# Reshaping a nanobody against a Streptomyces phosphopantetheinyl transferase

The target is a Streptomyces protein of the 4'-phosphopantetheinyl transferase family, whose members attach a cofactor arm to carrier proteins. The site on it combines helical surfaces with nearby strands and loops.

Target sequence: MHFSVSRSADLCLLAFARAAVGVDVERWAAPEVVADVGESLHPLERAALDACPPVRRPAAFARVWTRKEAYLKGLGTGLGRAPHLDHLGISTYGARPVPGWAVSDVAAGVGYAAAVVVAERH

Starting nanobody: QVQLQESGGGLVQPGGSLRLSCAASGTIISEHLMGWYRQAPGKERELVASIYSWGYLSYAESVEGRFTISRDNVKNTLYLQMNSLKPEDTAMYYCRDLTTGSWGQGTQVTVSS

Co-folded model of the target and the binder:
């Protein structure tokens, strides 16, 4: 049995699975943090974020960031994998497919984003 | 309440080294995106180094190879090792918890011949 925990402000998320799992919940970041940290995203994620209207960027950033943090926690590499290596996307319709992993957004309320990632068994 | 207290700044000659520390309370730095910013006179604050919760490190081009960010999760303390210092590195250096948005008060680094 595997588990992952994440907390942000008033929320705590716990995930349990029979395979490797990661979970993340984040409040929307300040615009300058989005700008600074967004430079470390996959180039296509950066381009999509830059094309997004400014008023929607905090939400879009939080969405891709929670997917990416959940994924990297699920991998559990310990080697500090760079966030630009994986393209998880910013789409509200769901994360871009990642081989070997199921990536799902989790509803967490206004001003939050959350995601869970589970290793696929084959 | 998040509190971040920087220390370790000072006056140093070009080519010298300093190690900055940021003692944190009210937050768990190992769970957050942490960074060092600097602000030179008349300039905007700039992010110079960051450490991600999973251990990835990122540096501004101007400091890469000379500065090293690290953390001690037991002491809940963030560090910036600054080597081969240049006059251009003269600035107020700030610790920031980018996850919460909290700032430290800053520590002055002055590189002068």

Numbering runs sequentially along each chain, without an antibody scheme. On the target, a helical stretch presents acidic E32 and D36 alongside V33, V37 and S40. Further helical residues, W65, E69, L72 and K73, adjoin the segment from G80 to P83, while strands contribute R7 and E26.

All structures and outcomes here are computed predictions, and no binding has been measured. Each mutant adds two mutations to the current lead, which at first is the starting nanobody, so an outcome belongs to the pair.

## CDR2 and CDR3 on the target's helices

The first mutant combines Y52V and W54H in CDR2. Y52 hydrogen-bonds to target S40 and rests on W65, while W54 lies among target W65, E69, L72, G80 and P83 and bonds to the R81 backbone. The pair is a poorer predicted binder. The model cannot place it reliably, perhaps because both replacements offer less surface for packing.

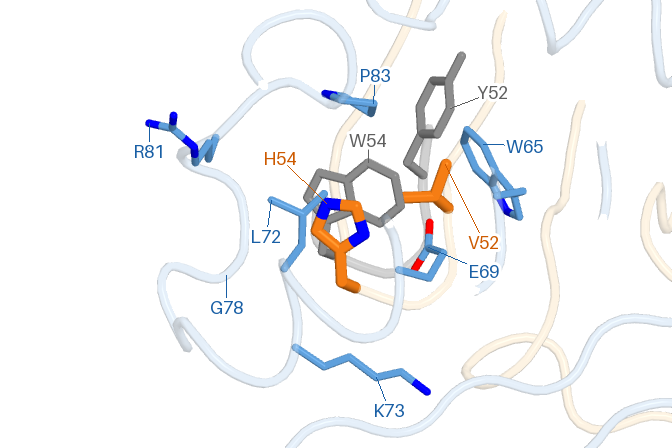
W54H and Y52V near target W65, E69, L72 and P83, with old side chains in gray, new ones in orange and target residues in blue. Dashes in these pictures mark polar contacts in a single prediction; the discussion ignores those that don't recur across predictions.

Y56R replaces a ring lying along target G80 to P83, and R96F replaces an arginine paired with target E32. The predicted loss is large, and no dependable binding geometry emerges. Plausibly, it is costly to give up a salt bridge while bringing a positive charge near target R81.

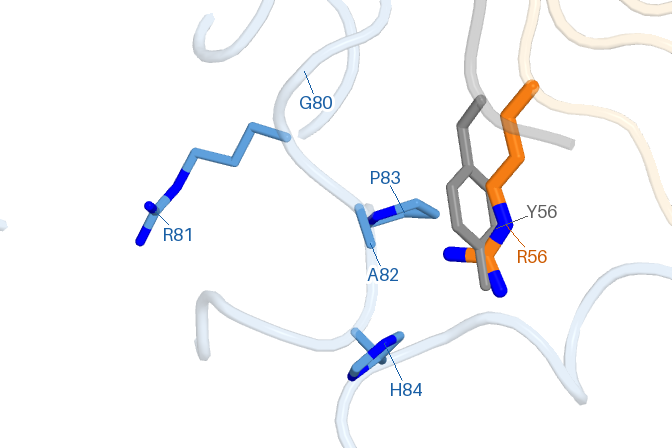
Y56R beside the target segment from G80 to H84.

Next, Y52N alters the tyrosine at target S40 and W65, and L98R the leucine against target V33. This mutant underperforms in silico. Its placement is uncertain, but both mutations put polar groups where nonpolar surfaces met, a likely penalty.

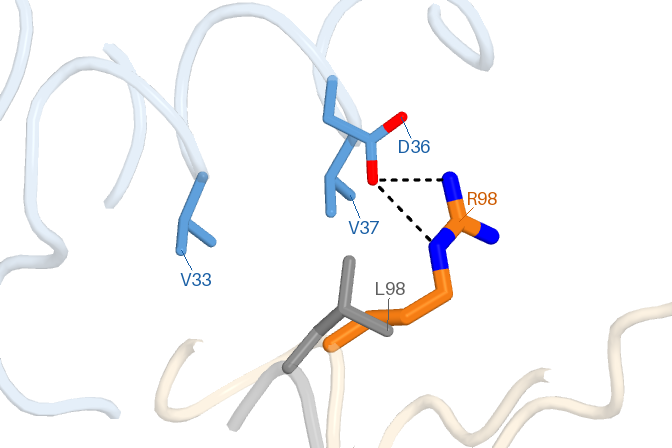
L98R with target V33, D36 and V37.

T99N and G101S change CDR3, where T99 only grazes target E26 and G101 has no lasting contact. The result is a predicted gain, and this mutant becomes the current lead. N99 hydrogen-bonds to target E26, and S101 brushes target A30 and V33. The amide may reach the acid more easily than threonine does, though the serine could also contribute.

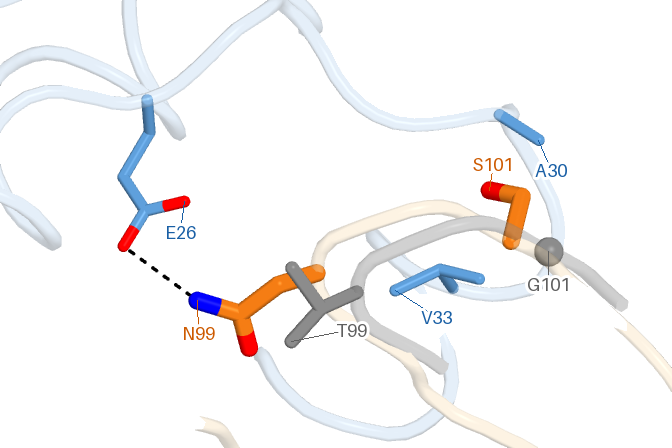
T99N and G101S with target E26, A30 and V33.

## Around target V37, S40 and W65

In CDR1, I28L changes a residue that skims target R7, and L33Y one that sits against target V37. By the model, this mutant is less likely to bind. Both new residues keep those contacts, while binder L98 slides from target V33 to V37 and binder R96 gains a salt bridge to target D36. The contacts do not clearly explain the loss.

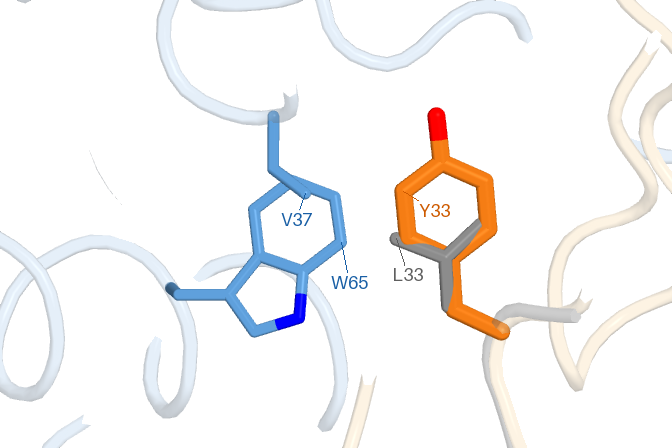
L33Y next to target V37 and W65.

Y52N returns, now with R96W. In the current lead, Y52 touches target S40, W65 and P83, and R96 pairs with target E32. The mutant is a far poorer predicted binder, with no trustworthy placement. Removing aromatic packing and a charge pair together is a plausible cause.

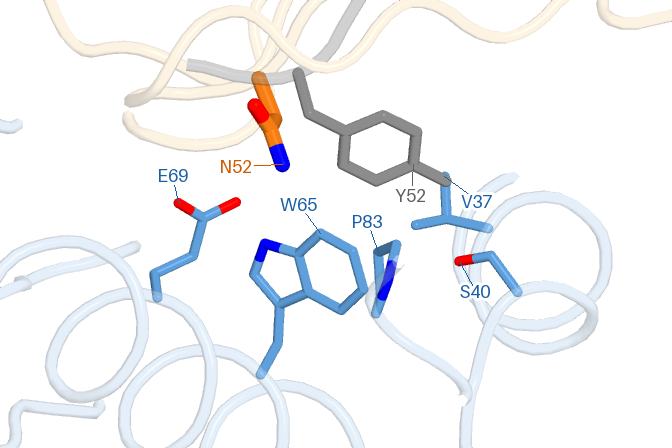
Y52N amid target V37, S40, W65 and P83.

Y52Q puts a longer amide at the same position, and L98V shortens the leucine on target V33. A large predicted loss follows. Q52 still bonds to target S40 and meets W65, but leaves P83, and V98 hardly reaches the helix. Binder L33, Y37 and N99 also lose contacts. Keeping the S40 hydrogen bond seems insufficient when the surrounding packing loosens.

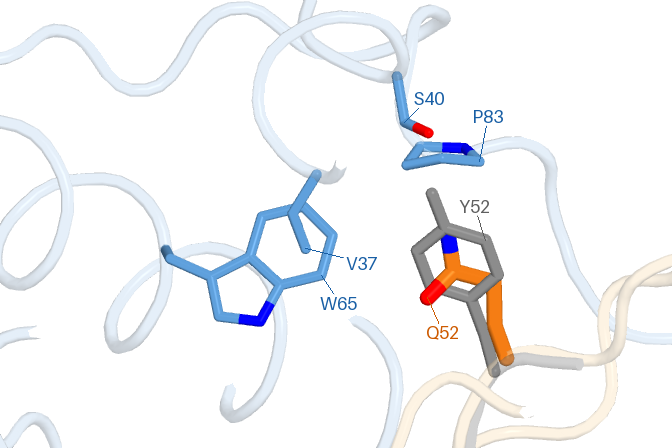
Y52Q with target V37, S40, W65 and P83.

Y52W enlarges the ring at target S40, W65 and P83, while G55R replaces a glycine that just reaches target G80. Predicted binding is about the same, so the current lead stays. W52 lies against target V37, S40 and P83, and R55 only skims G78 and G80. Target W65 loses binder W54 but gains L33 and N99, which may be an even trade.

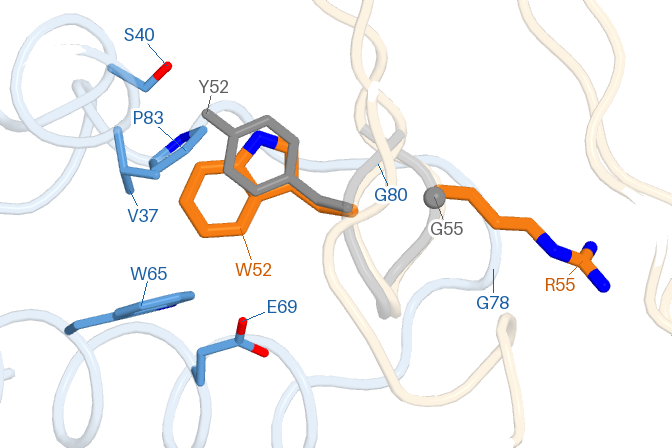
Y52W and G55R among target V37, S40, W65, G80 and P83.

H32N changes a histidine in slight contact with target R7, and Y52F removes the hydroxyl that bonds to target S40. The model sees little difference, and neither mutation is kept. N32 has no steady partner, while F52 sits against target S40, W65 and P83. This suggests that the ring matters more than its hydroxyl.

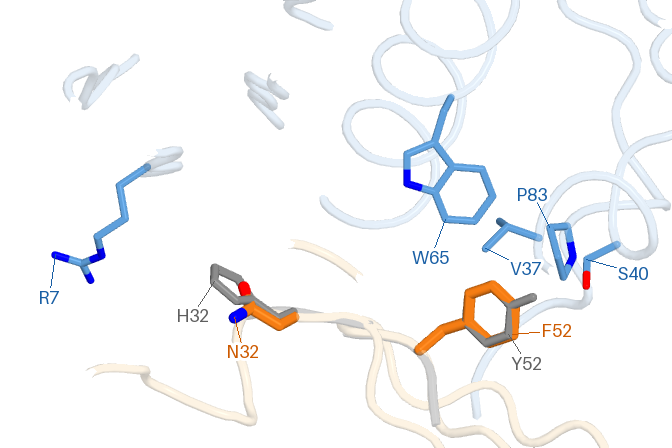
Y52F and H32N with target R7, S40, W65 and P83.

L33K puts a lysine where leucine meets target V37, and N99L removes the amide bonded to target E26. This mutant outperforms the current lead in silico and takes its place. K33 hydrogen-bonds to target S40, L99 makes only light contacts, and binder I28 and E31 settle against target R7. Meanwhile, binder Y37, R96 and L98 lose interactions with target D36, E32 and V33, respectively. A closer CDR1 fit may outweigh those losses.

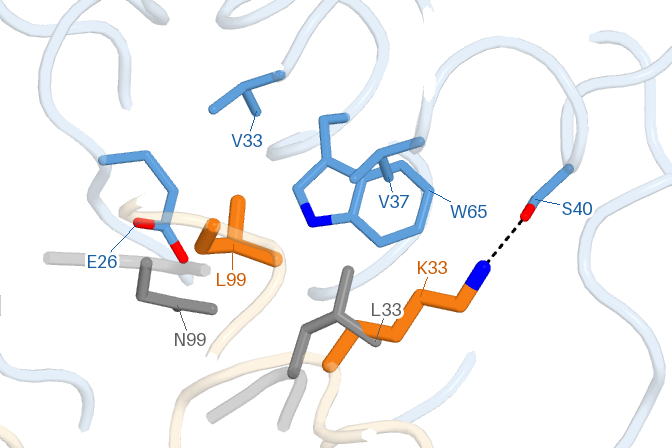
L33K and N99L near target E26, V37, S40 and W65.

## The surface from target L72 to P83

W54V shrinks the tryptophan that touches target W65, E69, L72, K73, R81 and P83, and L99Q changes a leucine loosely adjoining target E26. The model finds this mutant much less likely to bind. Q99 rests on E26, but V54 retains only L72 and K73. Valine probably cannot fill the indole's space, and its side chain offers no hydrogen bond to the target's R81 backbone.

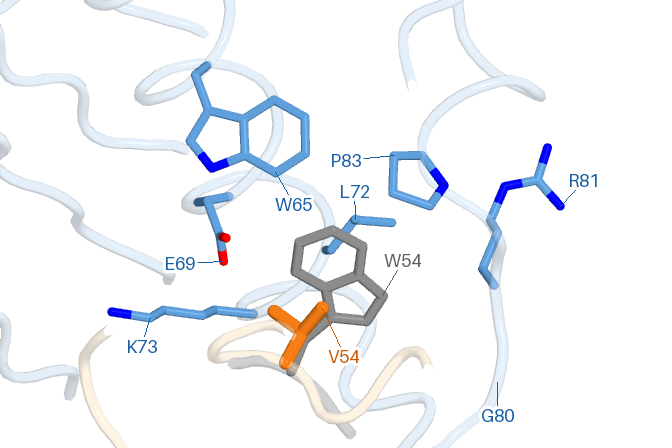
W54V among target W65, E69, L72, K73 and R81.

Y56S removes the ring along target G80 to P83, and T100I alters a residue at the fringe of target V33. The pair underperforms badly in silico. S56 touches target G80 and hydrogen-bonds to the G80 and R81 backbone, while I100 stays peripheral. The new bonds apparently do not replace a flat ring's broad coverage.

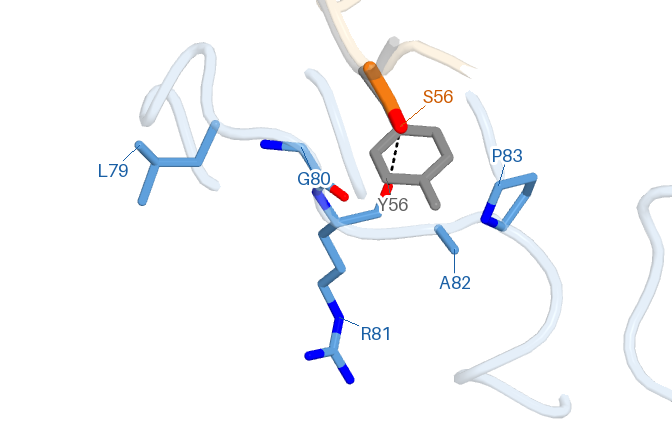
Y56S along target L79 to P83.

E31L replaces the glutamate that touches target S6 and forms a salt bridge with R7, while W54I replaces the tryptophan between target W65 and P83. The predicted loss is large, and the model settles on no reliable complex. Leucine cannot pair with arginine and isoleucine lacks the indole's breadth, so either could be responsible.

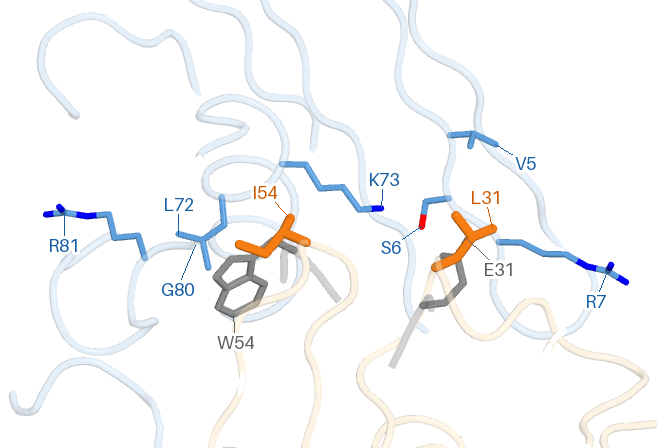
W54I and E31L with target S6, R7, L72, K73 and R81.

## The edges at target R7 and E32

I28H and S101A alter residues resting on target R7 and E32, respectively. Predicted binding is essentially unchanged, and the current lead is retained. Both contacts persist, H28 adds a hydrogen bond to R7, and binder R96 regains its salt bridge to E32. Extra polar contacts need not help, possibly because water competes for them.

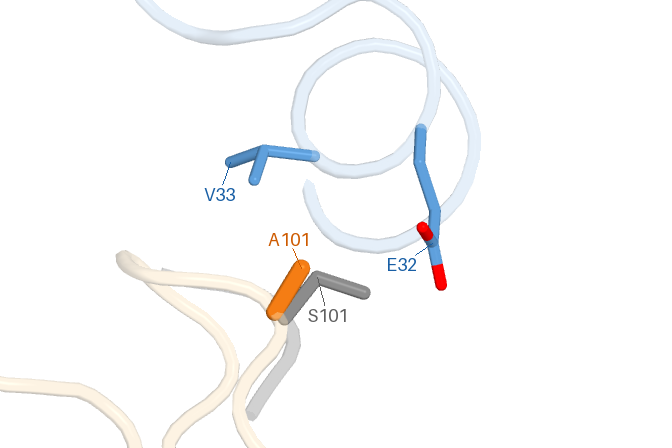
S101A beside target E32 and V33.

T100L and S101K change neighbors that graze target V33 and lean on target E32. This is a poorer predicted binder. L100 remains marginal, and K101 gains a salt bridge to E32 and contact with target A30, but binder E31 loses its packing and backbone bond at target R7. Tightening one edge may loosen the other.

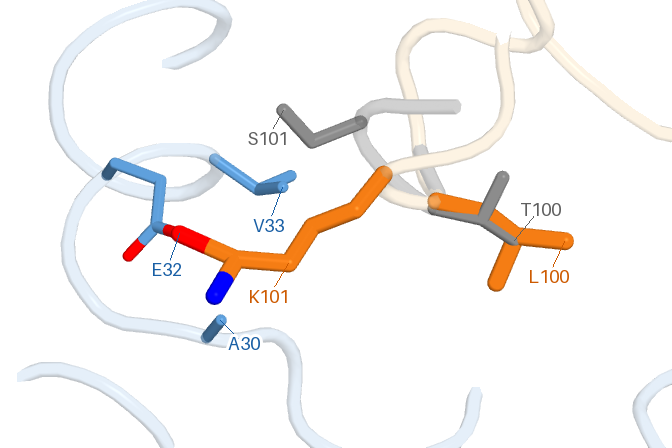
S101K and T100L facing target A30, E32 and V33.

## CDR2 between target S40 and G80

Y52T removes the ring at target S40, W65 and P83, and T100V changes the threonine near target V33. The mutant is far less likely to bind, by the model. T52 makes no lasting contact, and V100 still only brushes V33. Threonine is probably too short to span the gap that a ring fills.

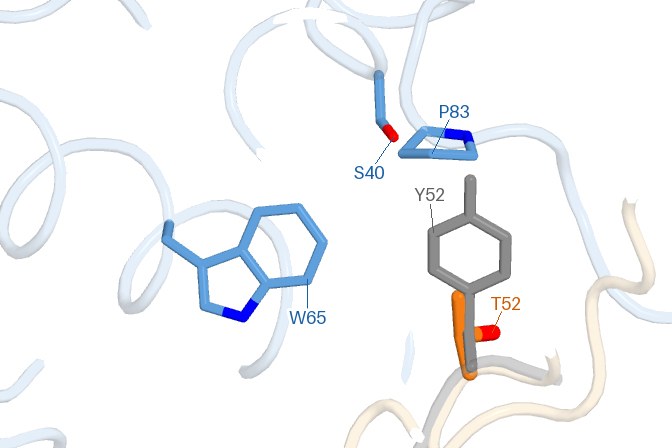
Y52T with target S40, W65 and P83.

G55L adds a side chain where glycine skims target L79, and Y56Q replaces the tyrosine along target G80 to P83. The outcome is a large predicted loss. The nanobody shifts, with both new residues meeting target L72 and Q56 also touching R81, while CDR1 loses contacts at target R7. Losing the ring, or glycine's backbone freedom, may change how CDR2 sits.

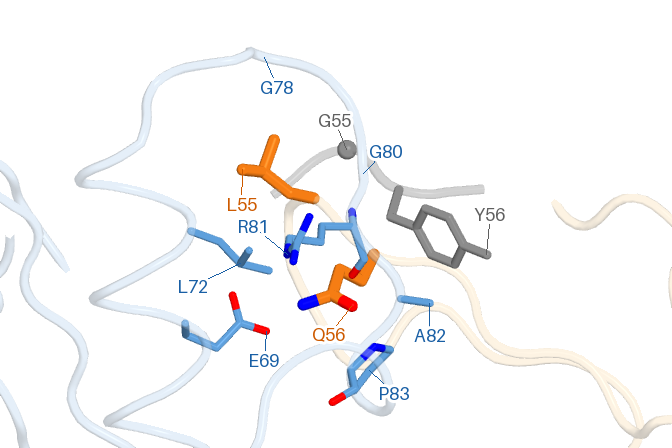
Y56Q and G55L near target L72, G80, R81 and P83.

Y56W enlarges the ring on target G80 to P83, and L99N restores asparagine where leucine lightly touches target E26, V33, V37 and W65. The mutant is a better predicted binder and becomes the current lead. W56 covers the same segment and also reaches target S40, while N99 only grazes E26. Binder K33 and Y52 give up their hydrogen bonds to S40, and K33 now lies along target V37 and W65 and forms a salt bridge with E26. The broader ring and the repositioned lysine may both help.

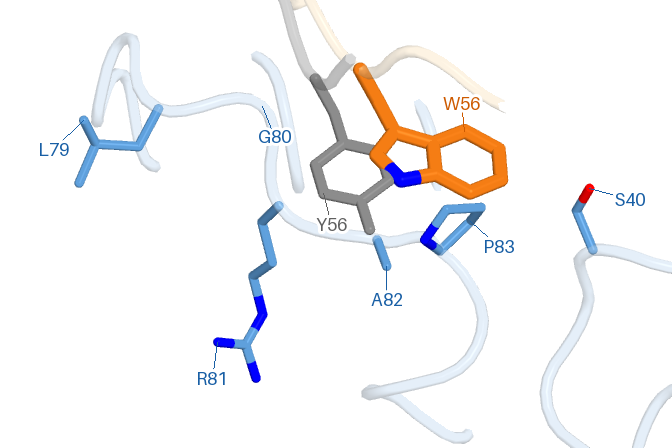
Y56W with target S40 and the segment from L79 to P83.

## The whole interface

The best design overall carries L33K, Y56W, T99N and G101S. It is a far better predicted binder than the starting nanobody, and its interface is modelled with confidence.

Final nanobody: QVQLQESGGGLVQPGGSLRLSCAASGTIISEHKMGWYRQAPGKERELVASIYSWGWLSYAESVEGRFTISRDNVKNTLYLQMNSLKPEDTAMYYCRDLNTSSWGQGTQVTVSS

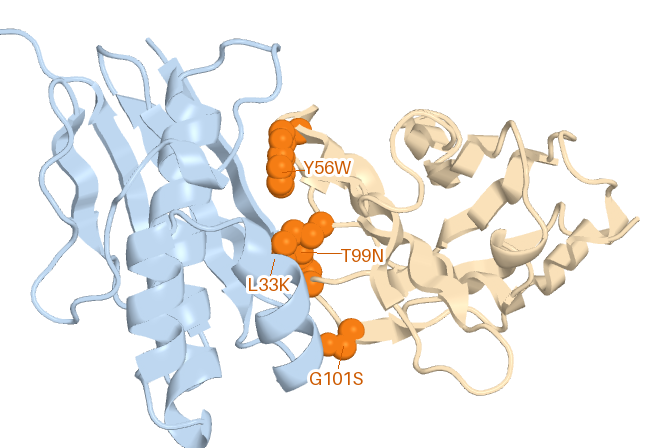
The final complex, with the target in pale blue, the binder in pale orange and side chains that differ from the start as orange spheres.

Above all, the predictions favor an aromatic CDR2. Binder position 52 accepts tyrosine, phenylalanine or tryptophan near target S40 and W65. Position 54 does best as tryptophan, which packs widely and bonds to the target's R81 backbone. Position 56 suits tyrosine or tryptophan along target G80 to P83.

Around this core, the favored design matches charges, pairing binder E31 with target R7, binder K33 with target E26, and binder R96 with target E32. Binder L98 covers target V33, framework Y37 and L47 meet target D36, and binder S53 bonds to target E69. Positions 28, 99 and 101 appear more tolerant, with both asparagine and leucine at 99 occurring in predicted gains.

The predictions argue against small, aliphatic or polar replacements for the CDR2 rings, since every mutant carrying one fares worse, whatever its partner mutation. They also caution against adding a hydrogen bond or salt bridge at the expense of ring packing or of CDR1's fit against target R7.